Researcher: The target is a bacterial GNAT family protein, and the site is a surface of helices and neighboring loops.

Target sequence: MKTHIILNLEGTYYLSEVLPHDKPSYLEHFKEKQIYDQTLNIPFPYTEANADWWINYVTESTLKIGKPIHWAIRNSDGKLIGGIGLNDFEIGKSYKTELGYWLAKPFWNKGIMTNAVKAVTDLGLNEYGLIRITAHVFDFNIGSAKVLEKAGYSLEGILRKNYQKDGKIFDGKLYAIVKE

The starting design is a 93-residue minibinder: MEKTREEKFFEYLLRWADSIMNDMSLEEVRKMENAYDLIDKILEELRKFAKSLGLDKYFKKVEKEMEKKIEEQMKEFLKERGVDPEKVMKKRR

Backbone model:
């Protein structure tokens, strides 16, 4: 019995661990510049070396921690359509981490990311021993802010001129959820 | 009783091998003439990935055991899809 699927989401979507054969999906989806524009850490243009680095990084995190902390968001045919993950932490020692996520553009506005954020948040707070999870959003990224608010995150502050992309400087929003 | 990094990697590779098999369509499975062609392709991909993580010496040490487990996965995969393993898992080419 295999149990690599972390969570079924509403509909036929689910989370599972990232695998090396996901590489073509990363290369395809990250051709969409809007994903780069709305995220902090995804390079553009996205290269095979970038995908190789990411897959190795995620695998190393799983081996170090003993449990996955980055997941593929998958449609019903098992193809990777997005990603969600927690920054590195030590289970049993660390009490906080940061959440990051992205979704391929054809799948936006379907509630998929909200469900994924809720699932990973629940796992982090209730199984991985975290008390606090943060997320950073560019001030112009209204969709991501709504995802976090719907998932129960609270705005903790405006990070004035905290980010630079393509020669422009942006404010950020700091969201957090805290287990009481 | 915690598993070592190498033991966790071994299990990870088996999950990856299984995922590769499950990505095949039923038509691809029914057209299969020699399952060892796919098994060899899987092992080569696992070997390349092991090298990228600095685990190539470990992979060499366990490669025979890995192949045996992948063969068992292939047999179960084929049976679940109505293919008799004896028809496609006779010998390497």
């Amino acid at each position: 019995m295999k149990t690599h699927i972390i969570l079924n989401l509403e509909g036929t979507y689910y989370l599972s661990e990232v695998l090396p054969h996901d590489k073509p999906s990363y290369l395809e989806h990250f051709k969409e510049k809007q994903i780069y524009d709305q995220t902090l850490n995804i390079p553009f243009p996205y290269t095979e070396a970038n995908a190789d680095w990411w897959i190795n990084y995620v695998t190393e995190s799983t081996l170090k921690i003993g449990k996955p902390i980055h997941w593929a968001i998958r449609n019903s045919d098992g193809k990777l359509i997005g990603g969600i993950g927690l920054n590195d932490f030590e289970i049993g020692k660390s009490y906080k981490t940061e959440l990051g996520y992205w979704l391929a553009k054809p799948f936006w506005n379907k509630g998929i990311m909200t469900n994924a954020v809720k699932a990973v948040t629940d796992l982090g707070l209730n199984e991985y021993g975290l008390i606090r999870i943060t997320a950073h959003v560019f001030d112009f990224n209204i969709g991501s802010a709504k995802v976090l608010e719907k998932a129960g995150y609270s705005l903790e502050g405006i990070l004035r001129k905290n980010y630079q992309k393509d020669g422009k400087i942006f404010d950020g929003k700091l969201y957090a959820i805290v287990k009481e | 009783m915690e598993k070592t990094r190498e033991e966790k990697f071994f299990e990870y590779l088996l999950r990856w091998a299984d995922s590769i098999m499950n990505d095949m369509s039923l038509e691809e499975v029914r057209k299969m003439e020699n399952a060892y062609d796919l098994i060899d392709k899987i092992l080569e991909e696992l070997r390349k990935f092991a090298k990228s993580l600095g685990l190539d010496k470990y992979f060499k040490k366990v490669e025979k055991e890995m192949e045996k487990k992948i063969e068992e996965q292939m047999k179960e995969f084929l049976k679940e899809r109505g293919v008799d393993p004896e028809k496609v898992m006779k010998k390497r080419r």

How do they meet?

Modeller: Every structure and outcome here is a computed prediction, with no experimental check. On binder helix 1, Arg5 and Arg15 form salt bridges with target Glu60 and Glu17, respectively. Lys8 lies against target Gly66, Phe9 against Leu63, Tyr12 against Glu17 and Thr59, and Trp16 against Leu19, Pro20 and His21. From binder helix 3, Phe49 meets target Pro20 and Thr59, and Leu53 also reaches Thr59.

Researcher: Each round builds on the best design so far, the parent sequence. What does Arg5Lys + Trp16Lys + Asp23Ser do?

Modeller: It scores far below the start, with no reliable placement on the target. Trading Trp16's broad ring for a flexible, charged chain plausibly costs the packing on target Leu19, Pro20 and His21. However, Arg5's salt bridge is also at stake, and the three changes cannot be separated.

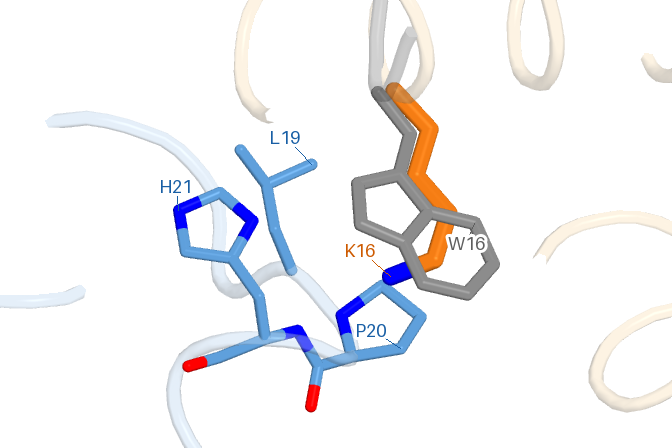
Trp16Lys overlaid on the earlier pose near target Leu19, Pro20 and His21, with the old side chain gray, the new orange and target residues blue. Only one of the repeated predictions is pictured each time, with dashes for its possible hydrogen bonds; the description keeps to bonds found in a majority of the models.

Researcher: What about Tyr12Ile?

Modeller: Predicted affinity is lower, so the start remains the parent sequence. Tyrosine rests on target Glu17 and Thr59, whereas isoleucine meets Thr62 and Leu63. A shorter, branched side chain seems a poor substitute for a flat ring here.

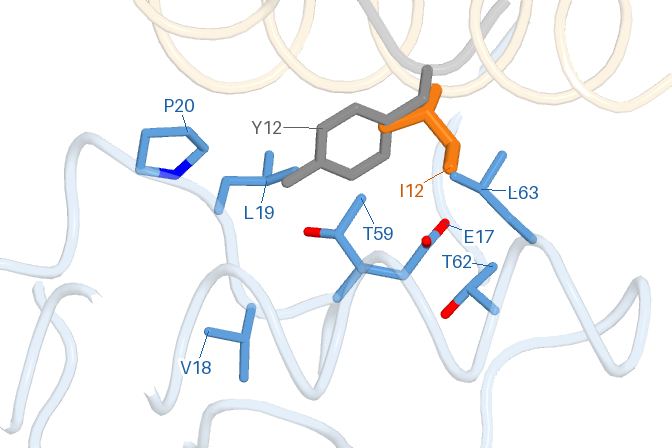
Tyr12Ile with target Glu17, Thr59, Thr62 and Leu63.

Researcher: And Tyr12Phe?

Modeller: That is computed to be favorable and is carried forward. Phenylalanine keeps the contacts with target Glu17 and Thr59 and adds Leu19 and Pro20. Removing the hydroxyl probably lets the ring settle against those nonpolar side chains.

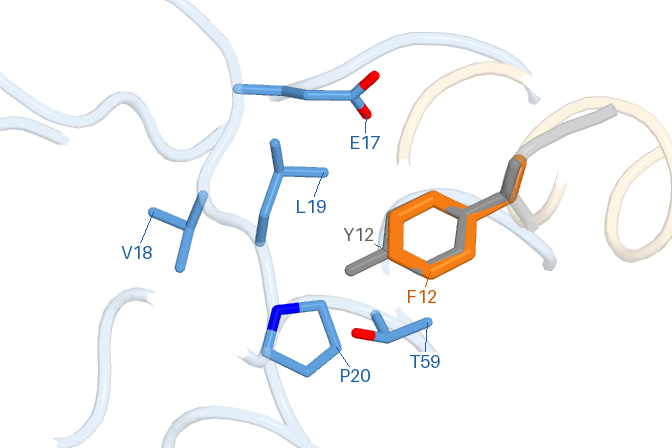
Tyr12Phe with target Glu17, Leu19, Pro20 and Thr59.

Researcher: How does Trp16Asn + Asp23Tyr + Phe49Leu fare?

Modeller: It scores far below the new parent sequence, and the binder shifts. Trp16 covers target Leu19, Pro20 and His21, hydrogen bonding to the last, while Asn16 keeps only Leu19. Phe49 spans target Pro20, Ile55 and Thr59, while Leu49 keeps only Pro20. Tyr23 preserves Asp23's hydrogen bond to target His21 and adds one to Arg74, apparently too little to offset two missing rings.

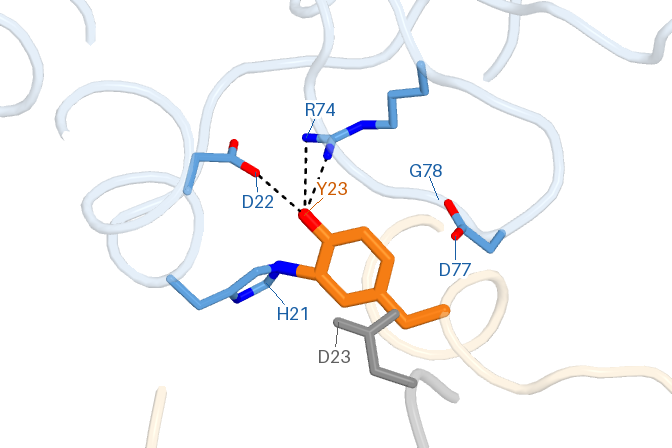
Asp23Tyr with target His21, Arg74 and Gly78.

Researcher: What happens with Arg15Gln + Phe49Leu?

Modeller: The pair is predicted to be severely damaging, and the binder's position becomes uncertain. Glutamine lacks the charge for Arg15's salt bridge to target Glu17, and leucine offers less surface than Phe49 to target Pro20, Ile55 and Thr59. Either change could be responsible.

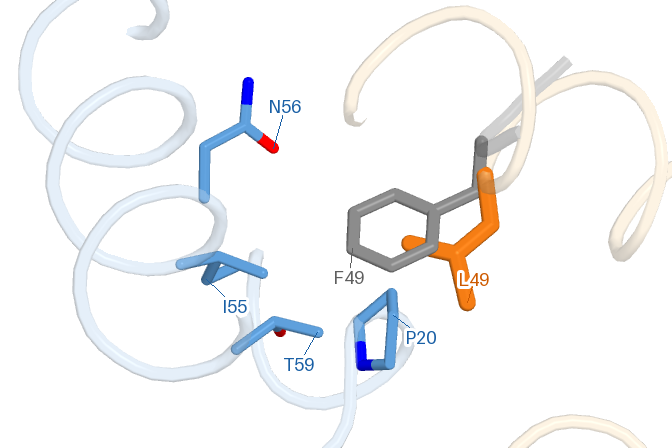
Phe49Leu overlaid on the earlier pose, with target Pro20, Ile55 and Thr59.

Researcher: And Phe9Ser + Asp18Gln?

Modeller: Predicted affinity is much lower, and no dependable complex emerges. In the parent sequence, Phe9 leans on target Leu63, while Asp18 has no consistent partner. Placing a small polar serine beside that leucine is the likelier cause, though this round does not isolate it.

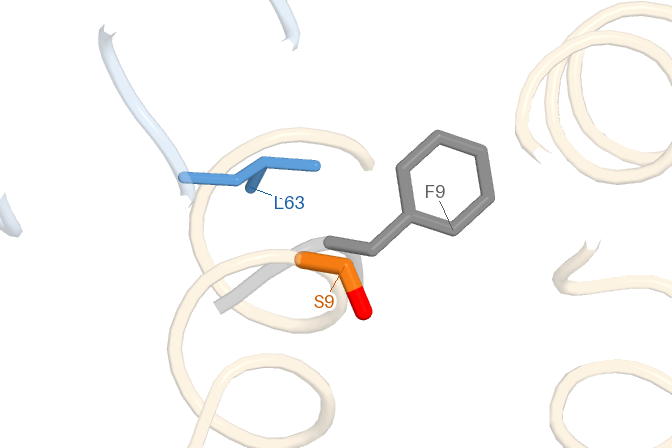
Phe9Ser beside target Leu63.

Researcher: What does Asp23Ser do alone?

Modeller: It is computed to be unfavorable and is not kept. The hydrogen bond to target His21 disappears, and serine only grazes target Tyr14, Asp77 and Gly78. New hydrogen bonds form elsewhere, but binder Phe12, Phe49 and Leu53 each lose some packing, suggesting that Asp23 helps seat this version of the binder.

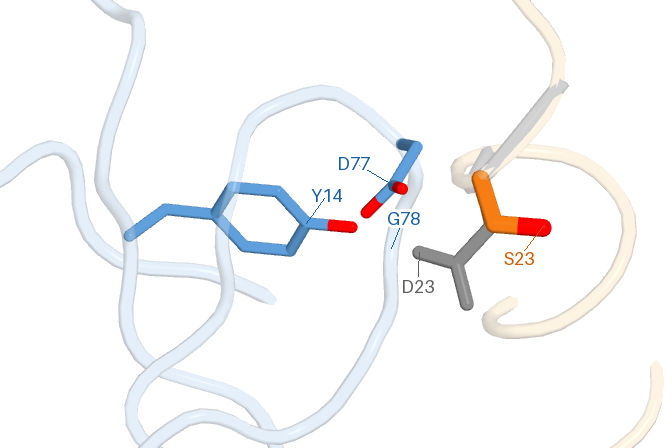
Asp23Ser with target Tyr14, Asp77 and Gly78, the old binder overlaid on the new pose.

Researcher: How about Phe49Ser + Leu53Ser?

Modeller: That scores far below the parent sequence, without a trustworthy binding arrangement. Phe49 otherwise covers target Pro20, Ile55 and Thr59, and Leu53 lies along target Asn56, Thr59 and Glu60. Two serines probably strip helix 3 of the nonpolar bulk it needs there.

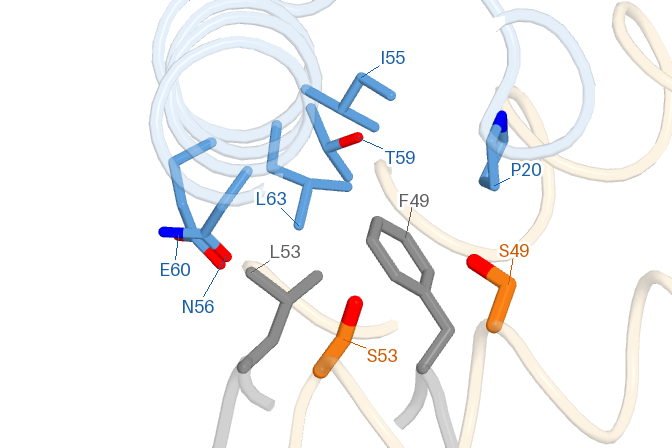
Phe49Ser + Leu53Ser with target Pro20, Ile55, Asn56, Thr59 and Glu60.

Researcher: What comes of Phe9Val?

Modeller: It is predicted to be tolerated, scoring about level with the parent sequence, which keeps Phe9. Valine still touches target Leu63. The binder shifts, with its Phe12 gaining contact with that leucine as Arg5 and Lys8 lose theirs. Position 9 therefore seems able to do without a ring if it stays nonpolar.

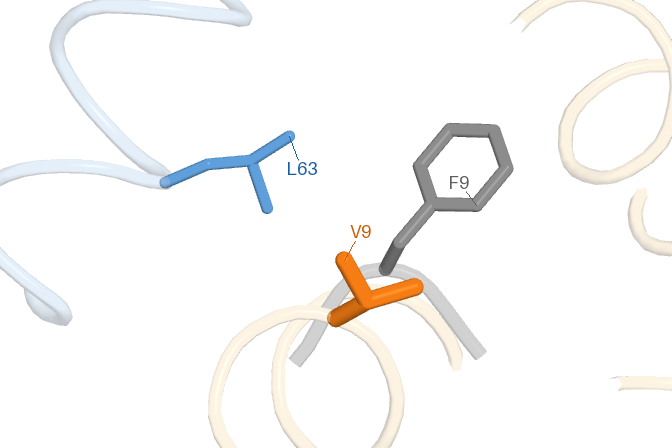
Phe9Val beside target Leu63.

Researcher: And Ser19Glu + Ser52Thr?

Modeller: Predicted affinity is higher, and both changes join the parent sequence. Each serine only brushes the target. The longer Glu19 hydrogen bonds to target His4 and rests against target Leu19, while Thr52 hydrogen bonds to target Asn56, perhaps because branching steadies its hydroxyl. The credit belongs to the pair.

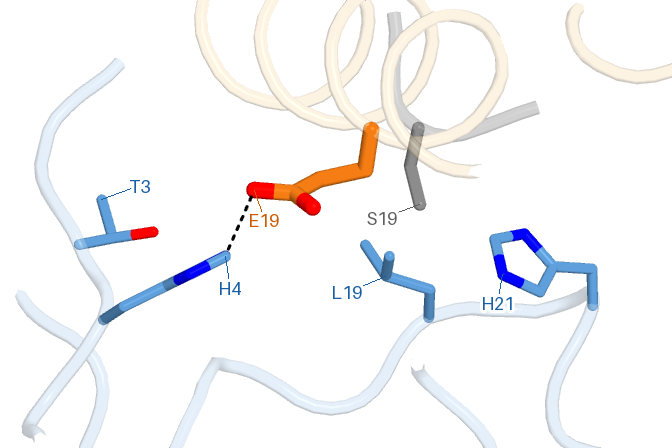
Ser19Glu with target Thr3, His4, Leu19 and His21.

Researcher: What about Lys8Arg + Asp23Ser + Arg47Lys?

Modeller: The combination is predicted to be advantageous, and all three are carried forward. Lys8 hydrogen bonds to the backbone of target Leu63, whereas arginine's broader, donor-rich tip reaches the backbones of both Leu63 and Lys64. That is a plausible source of the gain, though unproven. Position 47 has no regular target contact before or after, and neither does Ser23. Asp23 by now only skims target His21 and Gly78, which may make it easier to replace than earlier.

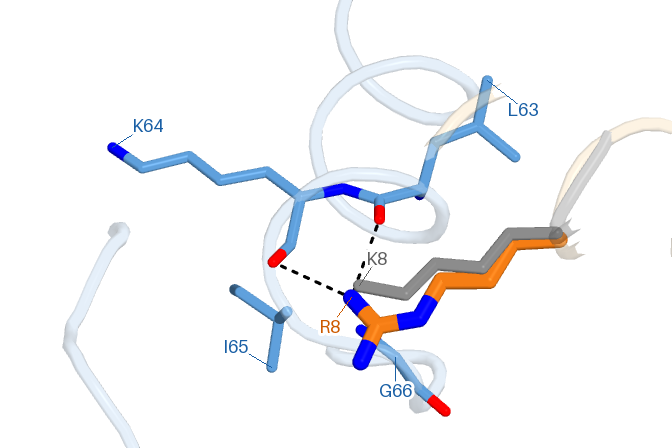
Lys8Arg with target Leu63, Lys64 and Gly66.

Researcher: How does Arg8Tyr + Glu19Met compare?

Modeller: It scores far below the parent sequence. Tyr8 lies against target Thr62, Leu63 and Gly66, and Met19 against target Leu19 and Arg74, but the hydrogen bonds to the target's backbone and His4 are gone. Packing alone apparently cannot replace those polar links.

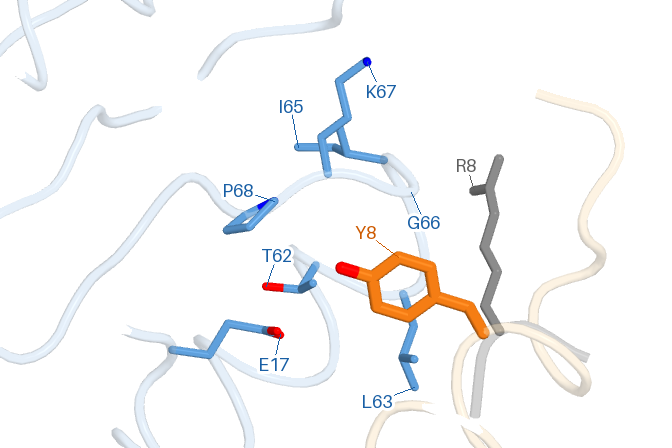
Arg8Tyr with target Thr62, Leu63 and Gly66.

Researcher: And Phe12Trp + Thr52Ser + Leu53Ser?

Modeller: This is computed to be strongly unfavorable. Trp12 keeps target Leu19, Pro20 and Thr59 but loses Glu17. The serines give up Thr52's hydrogen bond to target Asn56 and Leu53's packing on Asn56 and Glu60, and binder Phe49 leaves target Ile55. With helix 3 so altered, tryptophan cannot take the blame alone.

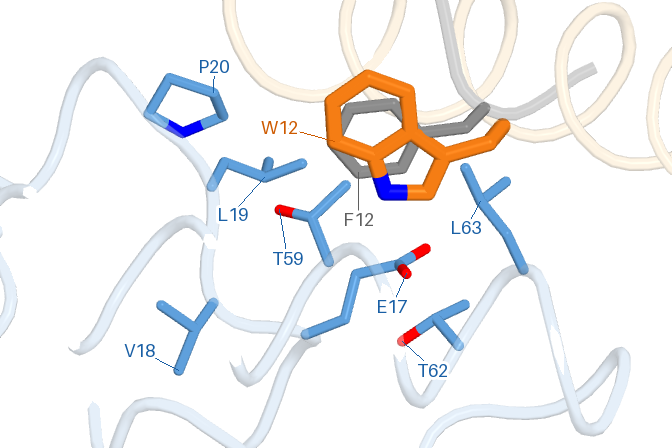
Phe12Trp with target Glu17, Leu19, Pro20 and Thr59.

Researcher: What does Phe49Val do?

Modeller: Predicted affinity is much lower from this single change. Valine reaches target Pro20 but misses Ile55 and Thr59, and binder Thr52 loses its hydrogen bond to target Asn56. Being nonpolar seems insufficient here, since the side chain also needs the reach to bridge the patch.

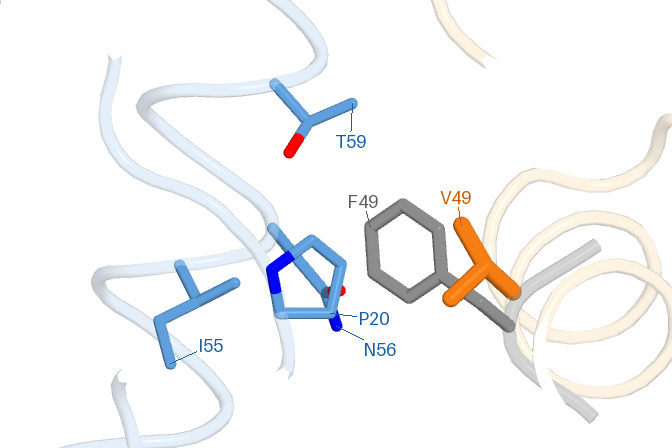
Phe49Val with target Pro20, Ile55, Asn56 and Thr59.

Researcher: How about Arg8Ile + Leu53His?

Modeller: Together they are predicted to be highly damaging. Ile8 touches target Thr62, Leu63 and Gly66, but its side chain cannot donate arginine's hydrogen bonds. His53 adds a hydrogen bond to target Glu60 and contact with Thr59, yet binder Phe12, Phe49 and Thr52 lose their links to target Pro20, Ile55 and Asn56, respectively. The local gain seems outweighed by a poorer overall fit.

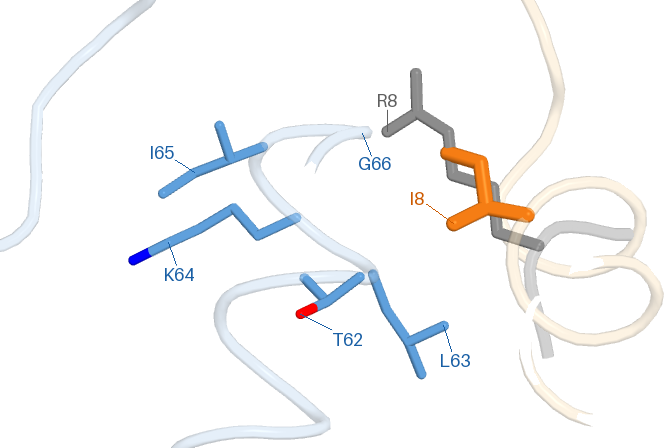
Arg8Ile with target Thr62, Leu63, Lys64 and Gly66.

Researcher: What happens with Phe12Arg + Ile20Trp + Leu53Gly?

Modeller: It scores far below the parent sequence, and the binder cannot be placed with confidence. Arginine brings charge to where Phe12 meets target Leu19 and Pro20. Tryptophan adds bulk where Ile20 scarcely reaches target His21, and glycine removes Leu53's side chain while tending to loosen helices. Any of these may contribute.

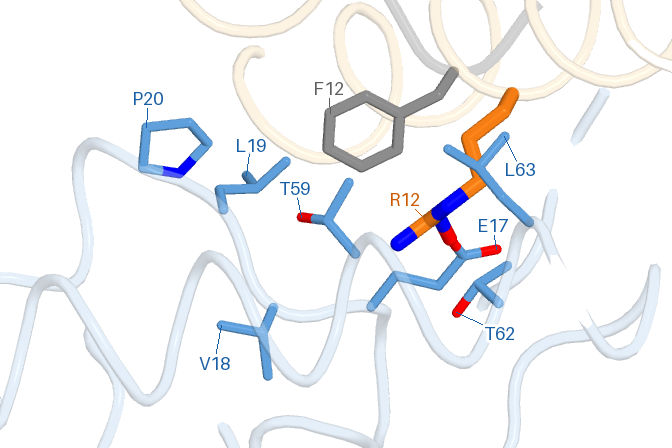
Phe12Arg with target Glu17, Leu19, Pro20 and Thr59.

Researcher: And Arg15Lys?

Modeller: That change is computed to be unfavorable, so Arg15 stays. Lysine preserves the salt bridge to target Glu17, although binder Phe12 loses contact with that glutamate. The contacts explain this only partly; arginine may position Glu17 better against the ring.

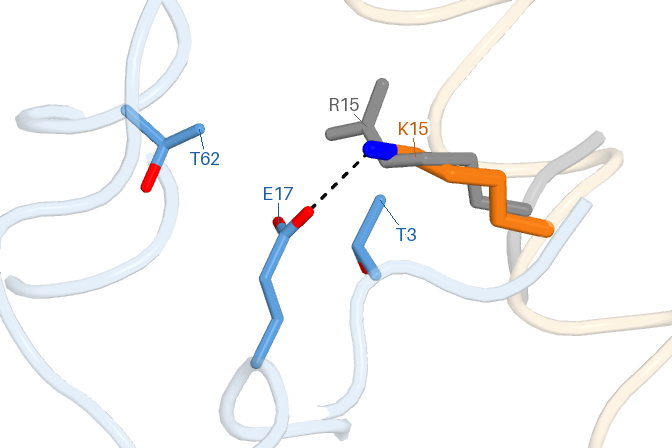
Arg15Lys with target Thr3, Glu17 and Thr62.

Researcher: Which design comes out best overall?

Modeller: The one carrying Lys8Arg + Tyr12Phe + Ser19Glu + Asp23Ser + Arg47Lys + Ser52Thr. It scores far above the start, and its interface is predicted with confidence.

Its sequence is: MEKTREERFFEFLLRWADEIMNSMSLEEVRKMENAYDLIDKILEELKKFAKTLGLDKYFKKVEKEMEKKIEEQMKEFLKERGVDPEKVMKKRR

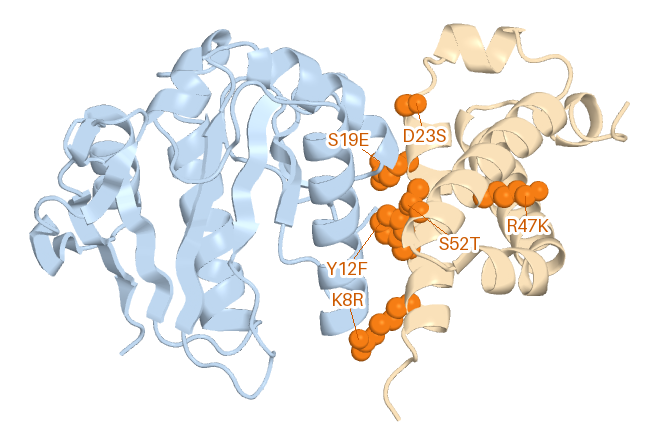
The final complex, with the target pale blue, the binder pale orange and side chains that differ from the start as orange spheres.

Researcher: So what does this target want from a binder?

Modeller: The predictions favor an aromatic core over target Leu19, Pro20, Ile55 and Thr59. Single changes support phenylalanine at binder positions 12 and 49, while the case for Trp16 and Leu53 rests on combined changes. Position 9, against target Leu63, accepts either phenylalanine or valine.

Around that core, they favor polar side chains that reach specific partners: Arg15 for target Glu17, Arg8 for the backbone of target Leu63 and Lys64, Glu19 for target His4, and Thr52 for target Asn56. Of these, only Arg15 is tested alone. Binder Arg5 also retains its salt bridge to target Glu60.

They disfavor shrinking the core residues, putting charge or small polar groups in their place, and trading the surrounding hydrogen bonds for packing alone.